The binder covers a face of β-strands, together with neighbouring loop and helix residues, on the HicA toxin of a Thermococcus toxin-antitoxin system. It is a nanobody, and both chains are numbered sequentially, without an antibody numbering scheme. All structures and binding outcomes here are computational estimates, and none has been measured.

Target sequence: MPMKRDHLVSTLTSKGFQKVTNRDHDWFFFVDPHTGEVYTQIRTKLSRGKKYKTLSDDLLQKIRRQLKFENKKQFTDYIKCTYTHVDHYNSLKQRGLI

Starting nanobody: QVQLVESGGGLVQAGGSLRLSCAASGYTIDDYVHGWFRQAPGKEREGVAAMVDGGSLLLYADSVKGRFTISRDKGKNTVYLQMDSLKPEDTATYYCAAFPQDDTSGKYEHWGQGTQVTVSS

Predicted complex (target, then binder):
């Protein structure tokens, strides 16, 4: 299902990702919930502009994989706030990704 | 083959400066994300600075902001870490690391062997 860009951005910035912006993109990097360390290897970028207001399913799958959510359900749970910033930290740590 | 070679470490008095170099071979540096990391004895390795998107995005750990500057020289295919106002707490082995910007592995794939920085009081 397509999703609003602004909803995803709001979710990411409130739940464990730091937004950093350059001319063409908003970049999102995972932040350690305990130390504040920024993990540059766990990241995605989003284009700006009117034609990017809605994110396609294909792009959402790319974003999910880049942010290392294990499957679509886990990513959906994250967006619906039942899977937390700390939950994702624990998953990434257990998998040796951070 | 991708290789990263650090240099420029050494012993310096508190308040001093060092410039670390990370000579890269086997790729064009603007196509990769670059990070500087450090590890002190008994501590976890931590990210210090990063260069993303060909240098249009620079990130720093709060503990080094305003004192450390990441940069690069495209002609020499080299990434630098300028470290000013050094403190004893900056004493660590410093590593450069990189991964391709389009990589989806979620890991820094390439690491140098590290260079020691020792800051005396």
């Amino acid at each position: 299902m397509p999703m609003k860009r602004d909803h995803l951005v709001s979710t990411l910035t409130s739940k464990g990702f730091q937004k950093v912006t350059n001319r063409d993109h908003d970049w999102f990097f995972f932040v350690d919930p305990h130390t504040g360390e920024v993990y540059t290897q766990i990241r995605t970028k989003l284009s700006r502009g009117k034609k990017y207001k809605t994110l396609s399913d294909d792009l959402l799958q790319k974003i999910r994989r880049q942010l290392k959510f294990e499957n679509k359900k886990q990513f959906t749970d994250y967006i619906k706030c039942t899977y937390t910033h700390v939950d994702h930290y624990n998953s990434l740590k257990q998998r040796g990704l951070i | 083959q991708v290789q990263l070679v650090e240099s420029g470490g050494g012993l310096v008095q508190a308040g001093g400066s060092l410039r670390l170099s990370c000579a890269a071979s086997g790729y064009t540096i603007d196509d990769y994300v670059h990070g500087w990391f450090r590890q002190a004895p008994g501590k976890e390795r931590e990210g210090v600075a990063a260069m993303v998107d060909g240098g249009s995005l620079l990130l720093y750990a709060d503990s080094v902001k305003g004192r450390f500057t990441i940069s690069r020289d495209k002609g020499k295919n080299t990434v630098y870490l300028q470290m000013d106002s050094l403190k004893p707490e900056d004493t660590a082995t410093y590593y450069c690391a990189a991964f391709p910007q389009d990589d989806t592995s979620g890991k820094y794939e390439h690491w140098g062997q590290g260079t020691q920085v020792t800051v005396s009081s």

In the starting model, CDR2 lies over the target's Val20, Asn22, Trp27 and Phe29, while CDR3 reaches Thr40, Gln41, Arg43, Lys68 and Leu97. Changes are always to the binder, and each variant is made from and compared with the incumbent, the best design so far.

With asparagine in place of Asp53 and histidine in place of Tyr108, the binder is predicted to grip the target far worse. Asp53 in CDR2 hydrogen-bonds to the target's Asn22 and rests against Trp27, while Tyr108 in CDR3 hydrogen-bonds to Thr40 and lies against Gln41. The variant cannot be placed reliably, so the effects of losing a charge and shortening an aromatic side chain remain entangled.

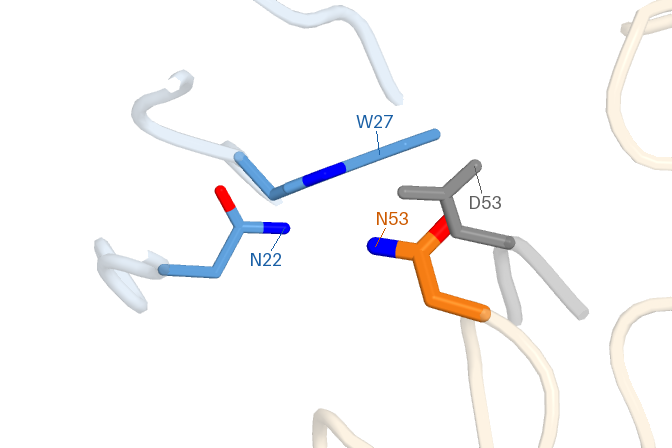
Asparagine in place of Asp53 near the target's Asn22 and Trp27, with the old side chain gray, the new one orange and target residues blue. Only one of the repeated predictions is pictured each time, with dashes for its possible hydrogen bonds; the text counts only contacts that most of the models share.

The variant with isoleucine in place of Leu57 and glutamate in place of Gln101 is judged far better in predicted binding, and becomes the incumbent. Ile57 meets the same target residues as leucine: Val20, Asn22, Trp27 and Phe29. Glu101 keeps a backbone hydrogen bond to the target's Arg43 and adds a salt bridge to it. Charge pairing is a plausible cause, although this variant cannot separate the changes.

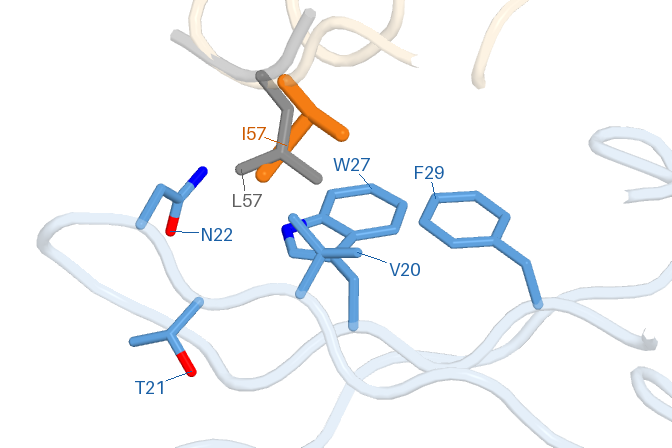
Isoleucine in place of Leu57, with the target's Val20, Asn22, Trp27 and Phe29.

Swapping in valine for Ser56 is expected to leave a weaker binder. Serine hydrogen-bonds to the target's Asn22, whereas valine, lacking a hydroxyl, only grazes it. The binder's Ile57 also loses Asn22, and Leu59 loses Thr40, which suggests that the bond helps to seat CDR2.

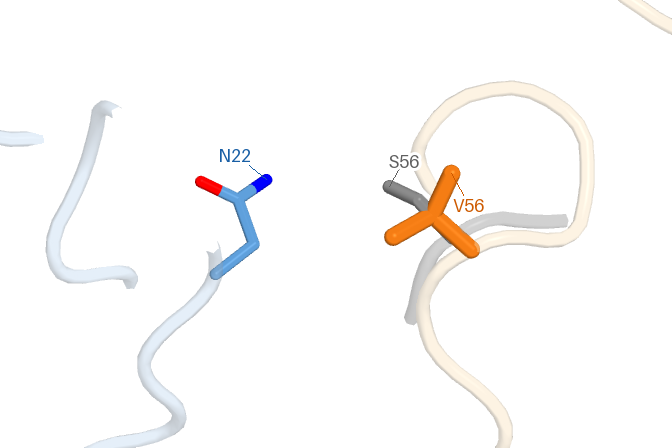
Valine in place of Ser56, beside the target's Asn22.

For predicted binding, glycine in place of Asp53 is harmful. The hydrogen bond to the target's Asn22 and the contact with Trp27 both disappear, and Leu59 again leaves Thr40. Aspartate evidently supplies an anchor that glycine, with no side chain, cannot.

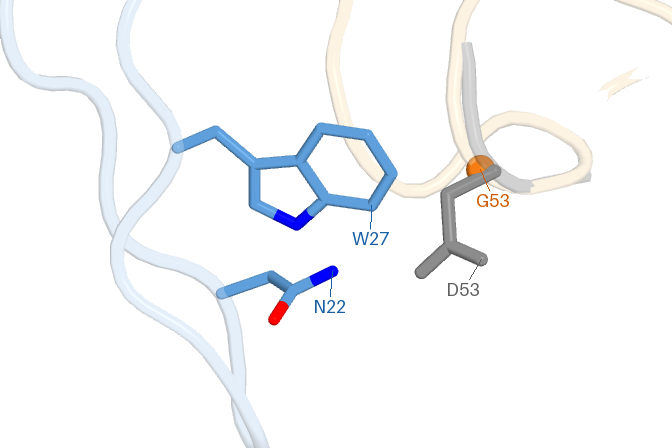
Glycine in place of Asp53, with the target's Asn22 and Trp27.

With methionine in place of Val52 and alanine in place of Asp53, modelled binding is greatly reduced. No dependable complex emerges. Val52 ordinarily sits against the target's Trp27, Phe29 and Thr40, where a longer chain may not fit, and alanine cannot make aspartate's bond to Asn22. Either change could be responsible.

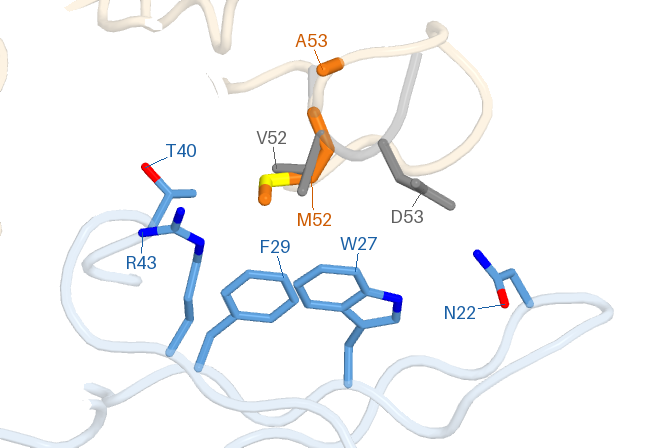
Methionine in place of Val52 and alanine in place of Asp53, near the target's Asn22, Trp27, Phe29 and Thr40.

With proline in place of Ser56, the predicted grip is far worse. The hydrogen bond to the target's Asn22 goes, and proline makes no lasting contact. Its ring also restricts the backbone, which may explain why it costs more than valine.

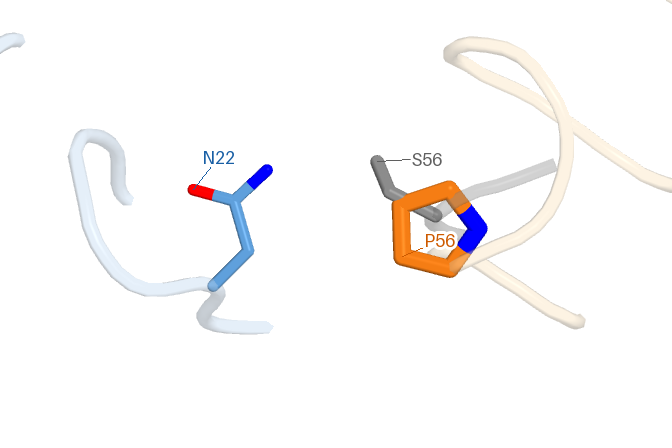
Proline in place of Ser56, beside the target's Asn22.

The variant with aspartate in place of Thr104 is computed to bind better and takes over as the incumbent. This CDR3 position keeps its backbone hydrogen bond to the target's Lys68 and now also meets Gln66, while the binder's Ser105 gains a backbone bond to Lys68. The loop seems to settle more closely against this polar, basic region.

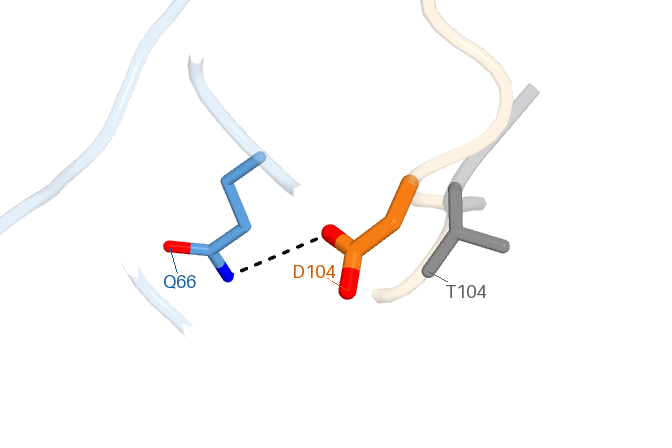
Aspartate in place of Thr104, with the target's Gln66.

Swapping in leucine for Ile57 and glycine for Lys107 should, by prediction, weaken the binder. Leu57 retains the target's Val20, Trp27 and Phe29 but loses Asn22. Gly107 gives up lysine's contact with Leu97 and merely brushes Gln41. The Glu101–Arg43 salt bridge and the Ser105–Lys68 bond also vanish, leaving several possible causes.

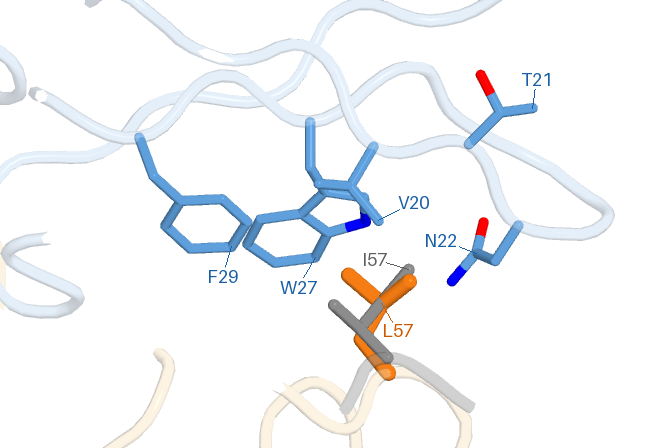
Leucine in place of Ile57, with the target's Val20, Asn22, Trp27 and Phe29.

For modelled binding, arginine in place of Leu59 together with tryptophan in place of Tyr108 is very harmful. Arg59 keeps the target's Phe29, adds Val20 and hydrogen-bonds to Gln18. Trp108 lies against Thr40 and Gln41, but its hydrogen bond goes to Gln41 instead of Thr40, and Glu101 loses its salt bridge to Arg43. The new contacts apparently fail to compensate, perhaps because the larger side chains shift the interface.

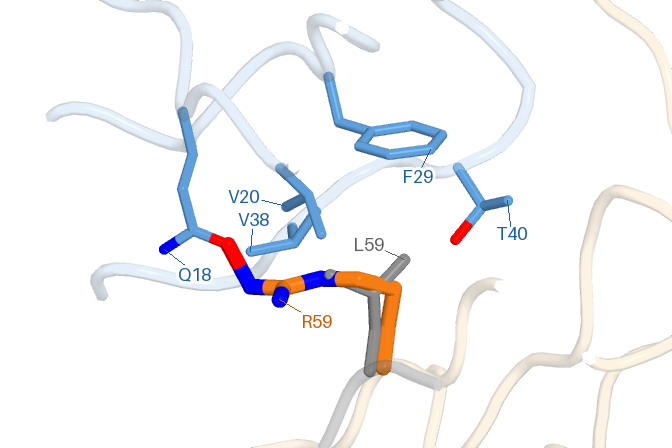
Arginine in place of Leu59, with the target's Gln18, Val20 and Phe29.

With leucine in place of Ile57 as the only change, predicted binding is essentially unaltered, and the incumbent stays. Both isomers cover the target's Val20, Asn22, Trp27 and Phe29. This points to Glu101 as the likelier source of the earlier large gain.

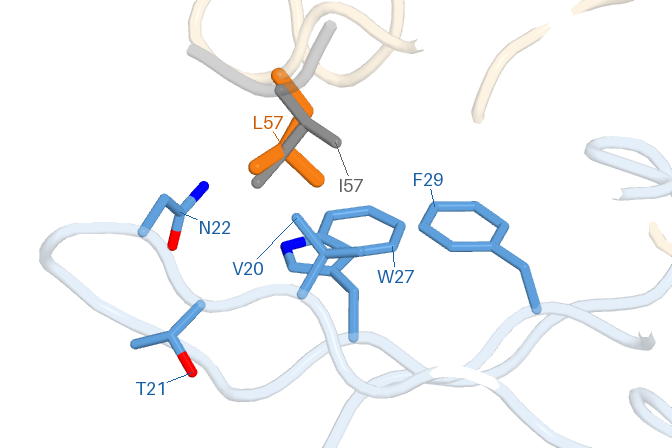
Leucine in place of Ile57, against the target's Val20, Asn22, Trp27 and Phe29.

With tryptophan in place of Val52 and tyrosine in place of Gly106, the binder is expected to grip far worse. Val52 lies against the target's Trp27 and Phe29, and Gly106 skims Gln41, Ile42, Lys68 and Leu97. The variant's position on the target is uncertain. Crowding by one or both new rings is a reasonable inference.

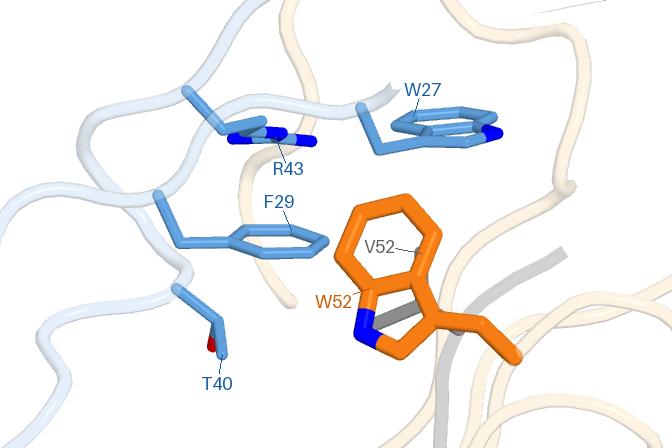
Tryptophan in place of Val52, near the target's Trp27, Phe29, Thr40 and Arg43.

The variant with glycine in place of Lys107 alone is judged worse in predicted binding. Contact with the target's Leu97 gives way to a faint touch on Gln41, and the Ser105–Lys68 bond is lost. Lysine's long aliphatic stem probably covers Leu97 and steadies the loop. This change is enough to account for the earlier decline alongside Leu57.

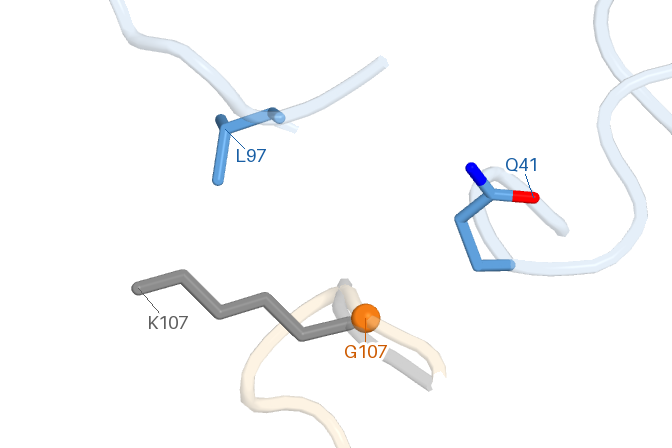
Glycine in place of Lys107, with the target's Gln41 and Leu97.

Swapping in leucine for Tyr108 is predicted to leave a much weaker binder. No trustworthy binding arrangement is found. Leucine has neither the hydroxyl to bond with the target's Thr40 nor a flat ring to lay against Gln41, and both features may matter.

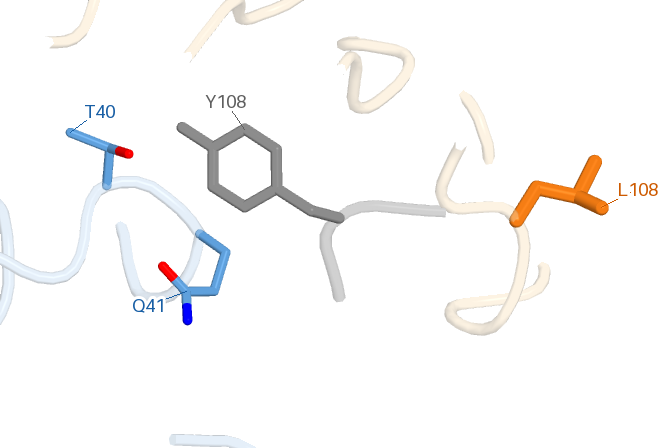
Leucine in place of Tyr108, laid onto the earlier design's pose beside the target's Thr40 and Gln41.

For computed binding, phenylalanine in place of Gly106 is very harmful. Where glycine made only glancing contacts, the ring presses against the target's Gln41, Arg43 and Gln66. The binder's Leu59 gains Val38, but Asp104 loses Gln66 and Lys107 loses Leu97. The added bulk appears to displace its CDR3 neighbours.

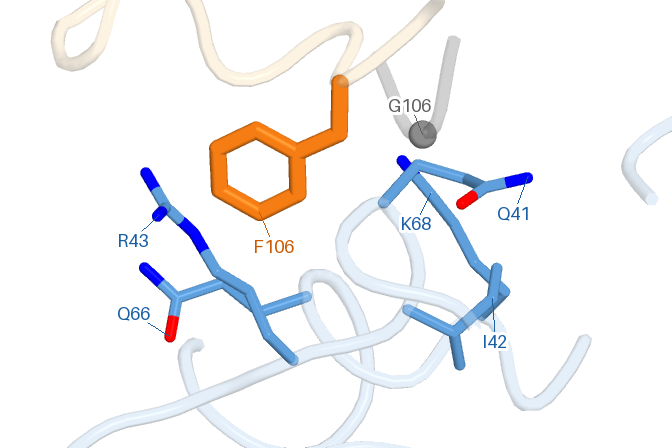
Phenylalanine in place of Gly106, among the target's Gln41, Ile42, Arg43, Gln66 and Lys68.

With arginine in place of Val33, predicted binding is sharply reduced. This CDR1 valine only just reaches the target's Arg43, and arginine puts a second positive charge beside it. The binder's Phe99 loses Gln41 and Arg43, and Ala50 loses Thr40. Repulsion and crowding probably outweigh the gains elsewhere, which include an Asp104–Arg43 salt bridge.

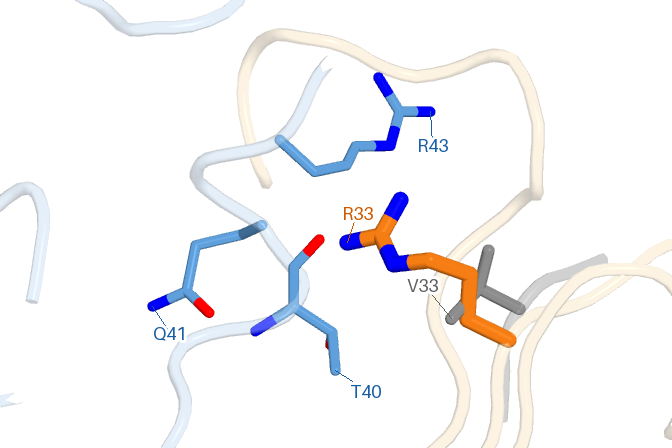
Arginine in place of Val33, with the target's Thr40, Gln41 and Arg43.

With threonine in place of Ser56 and glutamine in place of Asp103, the modelled grip is about the same, so neither change is kept. Threonine preserves the hydrogen bond to the target's Asn22, unlike the similarly shaped valine, which supports a role for the hydroxyl. Position 103 remains marginal to Arg43. The binder's Val52 gains Thr40, while Ser105 loses its bond to Lys68.

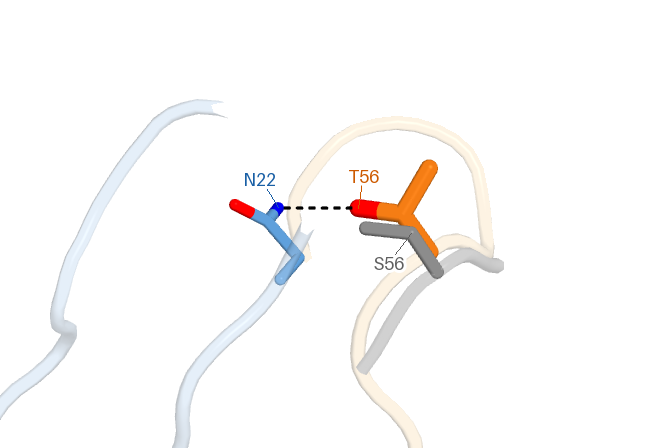
Threonine in place of Ser56, beside the target's Asn22.

The variant with valine in place of Ile57 and glutamine in place of Pro100 is computed to bind worse. Val57 reaches the same target residues as isoleucine, and position 100 still only grazes Arg43, but Glu101 loses its salt bridge there. A smaller hydrophobic surface or a looser CDR3 could contribute, and the contacts do not settle which.

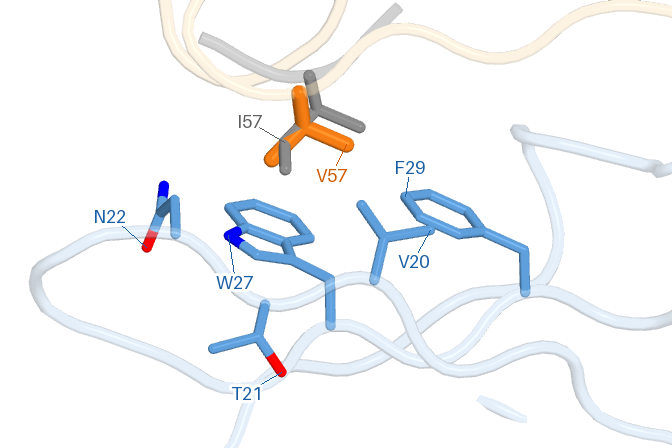
Valine in place of Ile57, with the target's Val20, Asn22, Trp27 and Phe29.

Swapping in isoleucine for Phe99 and histidine for Asp104 is expected to leave an equally good binder, and the incumbent stands. Ile99 largely gives up the ring's contacts with the target's Gln41 and Arg43, while His104 keeps Gln66 and Lys68 and adds Arg43. The binder's Pro100 and Asp103 gain backbone bonds to Arg43, possibly offsetting the loss of the Glu101 salt bridge and the Ser105 bond.

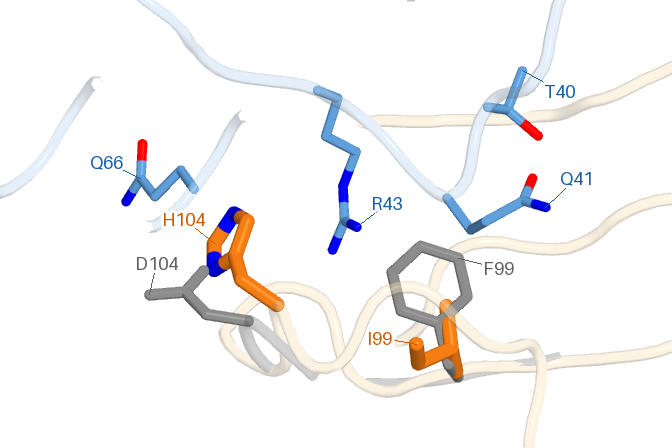
Histidine in place of Asp104 and isoleucine in place of Phe99, with the target's Gln41, Arg43 and Gln66.

For predicted binding, aspartate in place of Phe99 together with lysine in place of Glu109 is beneficial, and both are carried forward. Asp99 leaves the target's Gln41 but stays against Arg43, forming a salt bridge as Glu101 loses its own. Position 109 has no stable target contact before or after. The binder's Val33 closes on Arg43 and Asp53 gains hydrogen bonds to His25 and Trp27, although Ile57 loses Phe29 and Ser105 loses Lys68. The new charge pair is an attractive explanation, but neither change is tested alone.

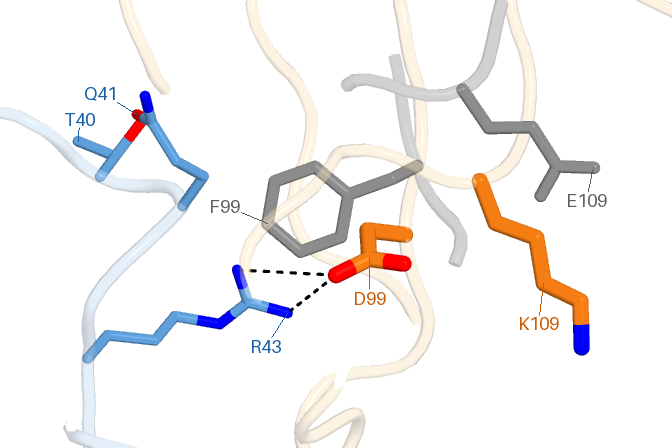
Aspartate in place of Phe99 and lysine in place of Glu109, with the target's Thr40, Gln41 and Arg43.

This last variant is the best overall. It carries Ile57, Asp99, Glu101, Asp104 and Lys109, has a confidently modelled interface, and is predicted to bind far better than the starting nanobody.

Final nanobody: QVQLVESGGGLVQAGGSLRLSCAASGYTIDDYVHGWFRQAPGKEREGVAAMVDGGSILLYADSVKGRFTISRDKGKNTVYLQMDSLKPEDTATYYCAADPEDDDSGKYKHWGQGTQVTVSS

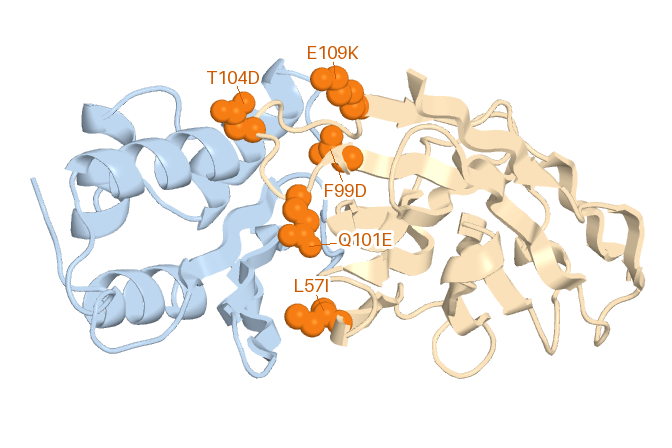
The final complex, with the target pale blue, the binder pale orange and side chains that differ from the start as orange spheres.

Against this target, the predictions favor a CDR3 that offers acidic side chains to basic residues. In the final model, Asp99 pairs with the target's Arg43, Glu101 with Lys45 and Asp104 with Arg65, supported by backbone hydrogen bonds to Arg43, Gln66 and Lys68. The framework's Glu44 also pairs with Lys93. The same loop does best with glycine at 106, the long lysine at 107 over Leu97, and tyrosine at 108 against Thr40 and Gln41.

In CDR2, the predictions favor compact hydrophobic side chains over the target's Val20, Trp27 and Phe29: valine at 52, isoleucine or leucine at 57, and leucine at 59, although 52 and 59 are varied only in pairs. The target's Asn22 is best served by aspartate at 53 and a small hydroxyl side chain at 56. They disfavor removing these hydrogen bonds, stripping the side chain from 107, replacing Tyr108 with leucine, adding a bulky ring at 106, or placing a positive charge at 33 beside Arg43. Extra contacts made by a larger residue do not help when established ones are displaced.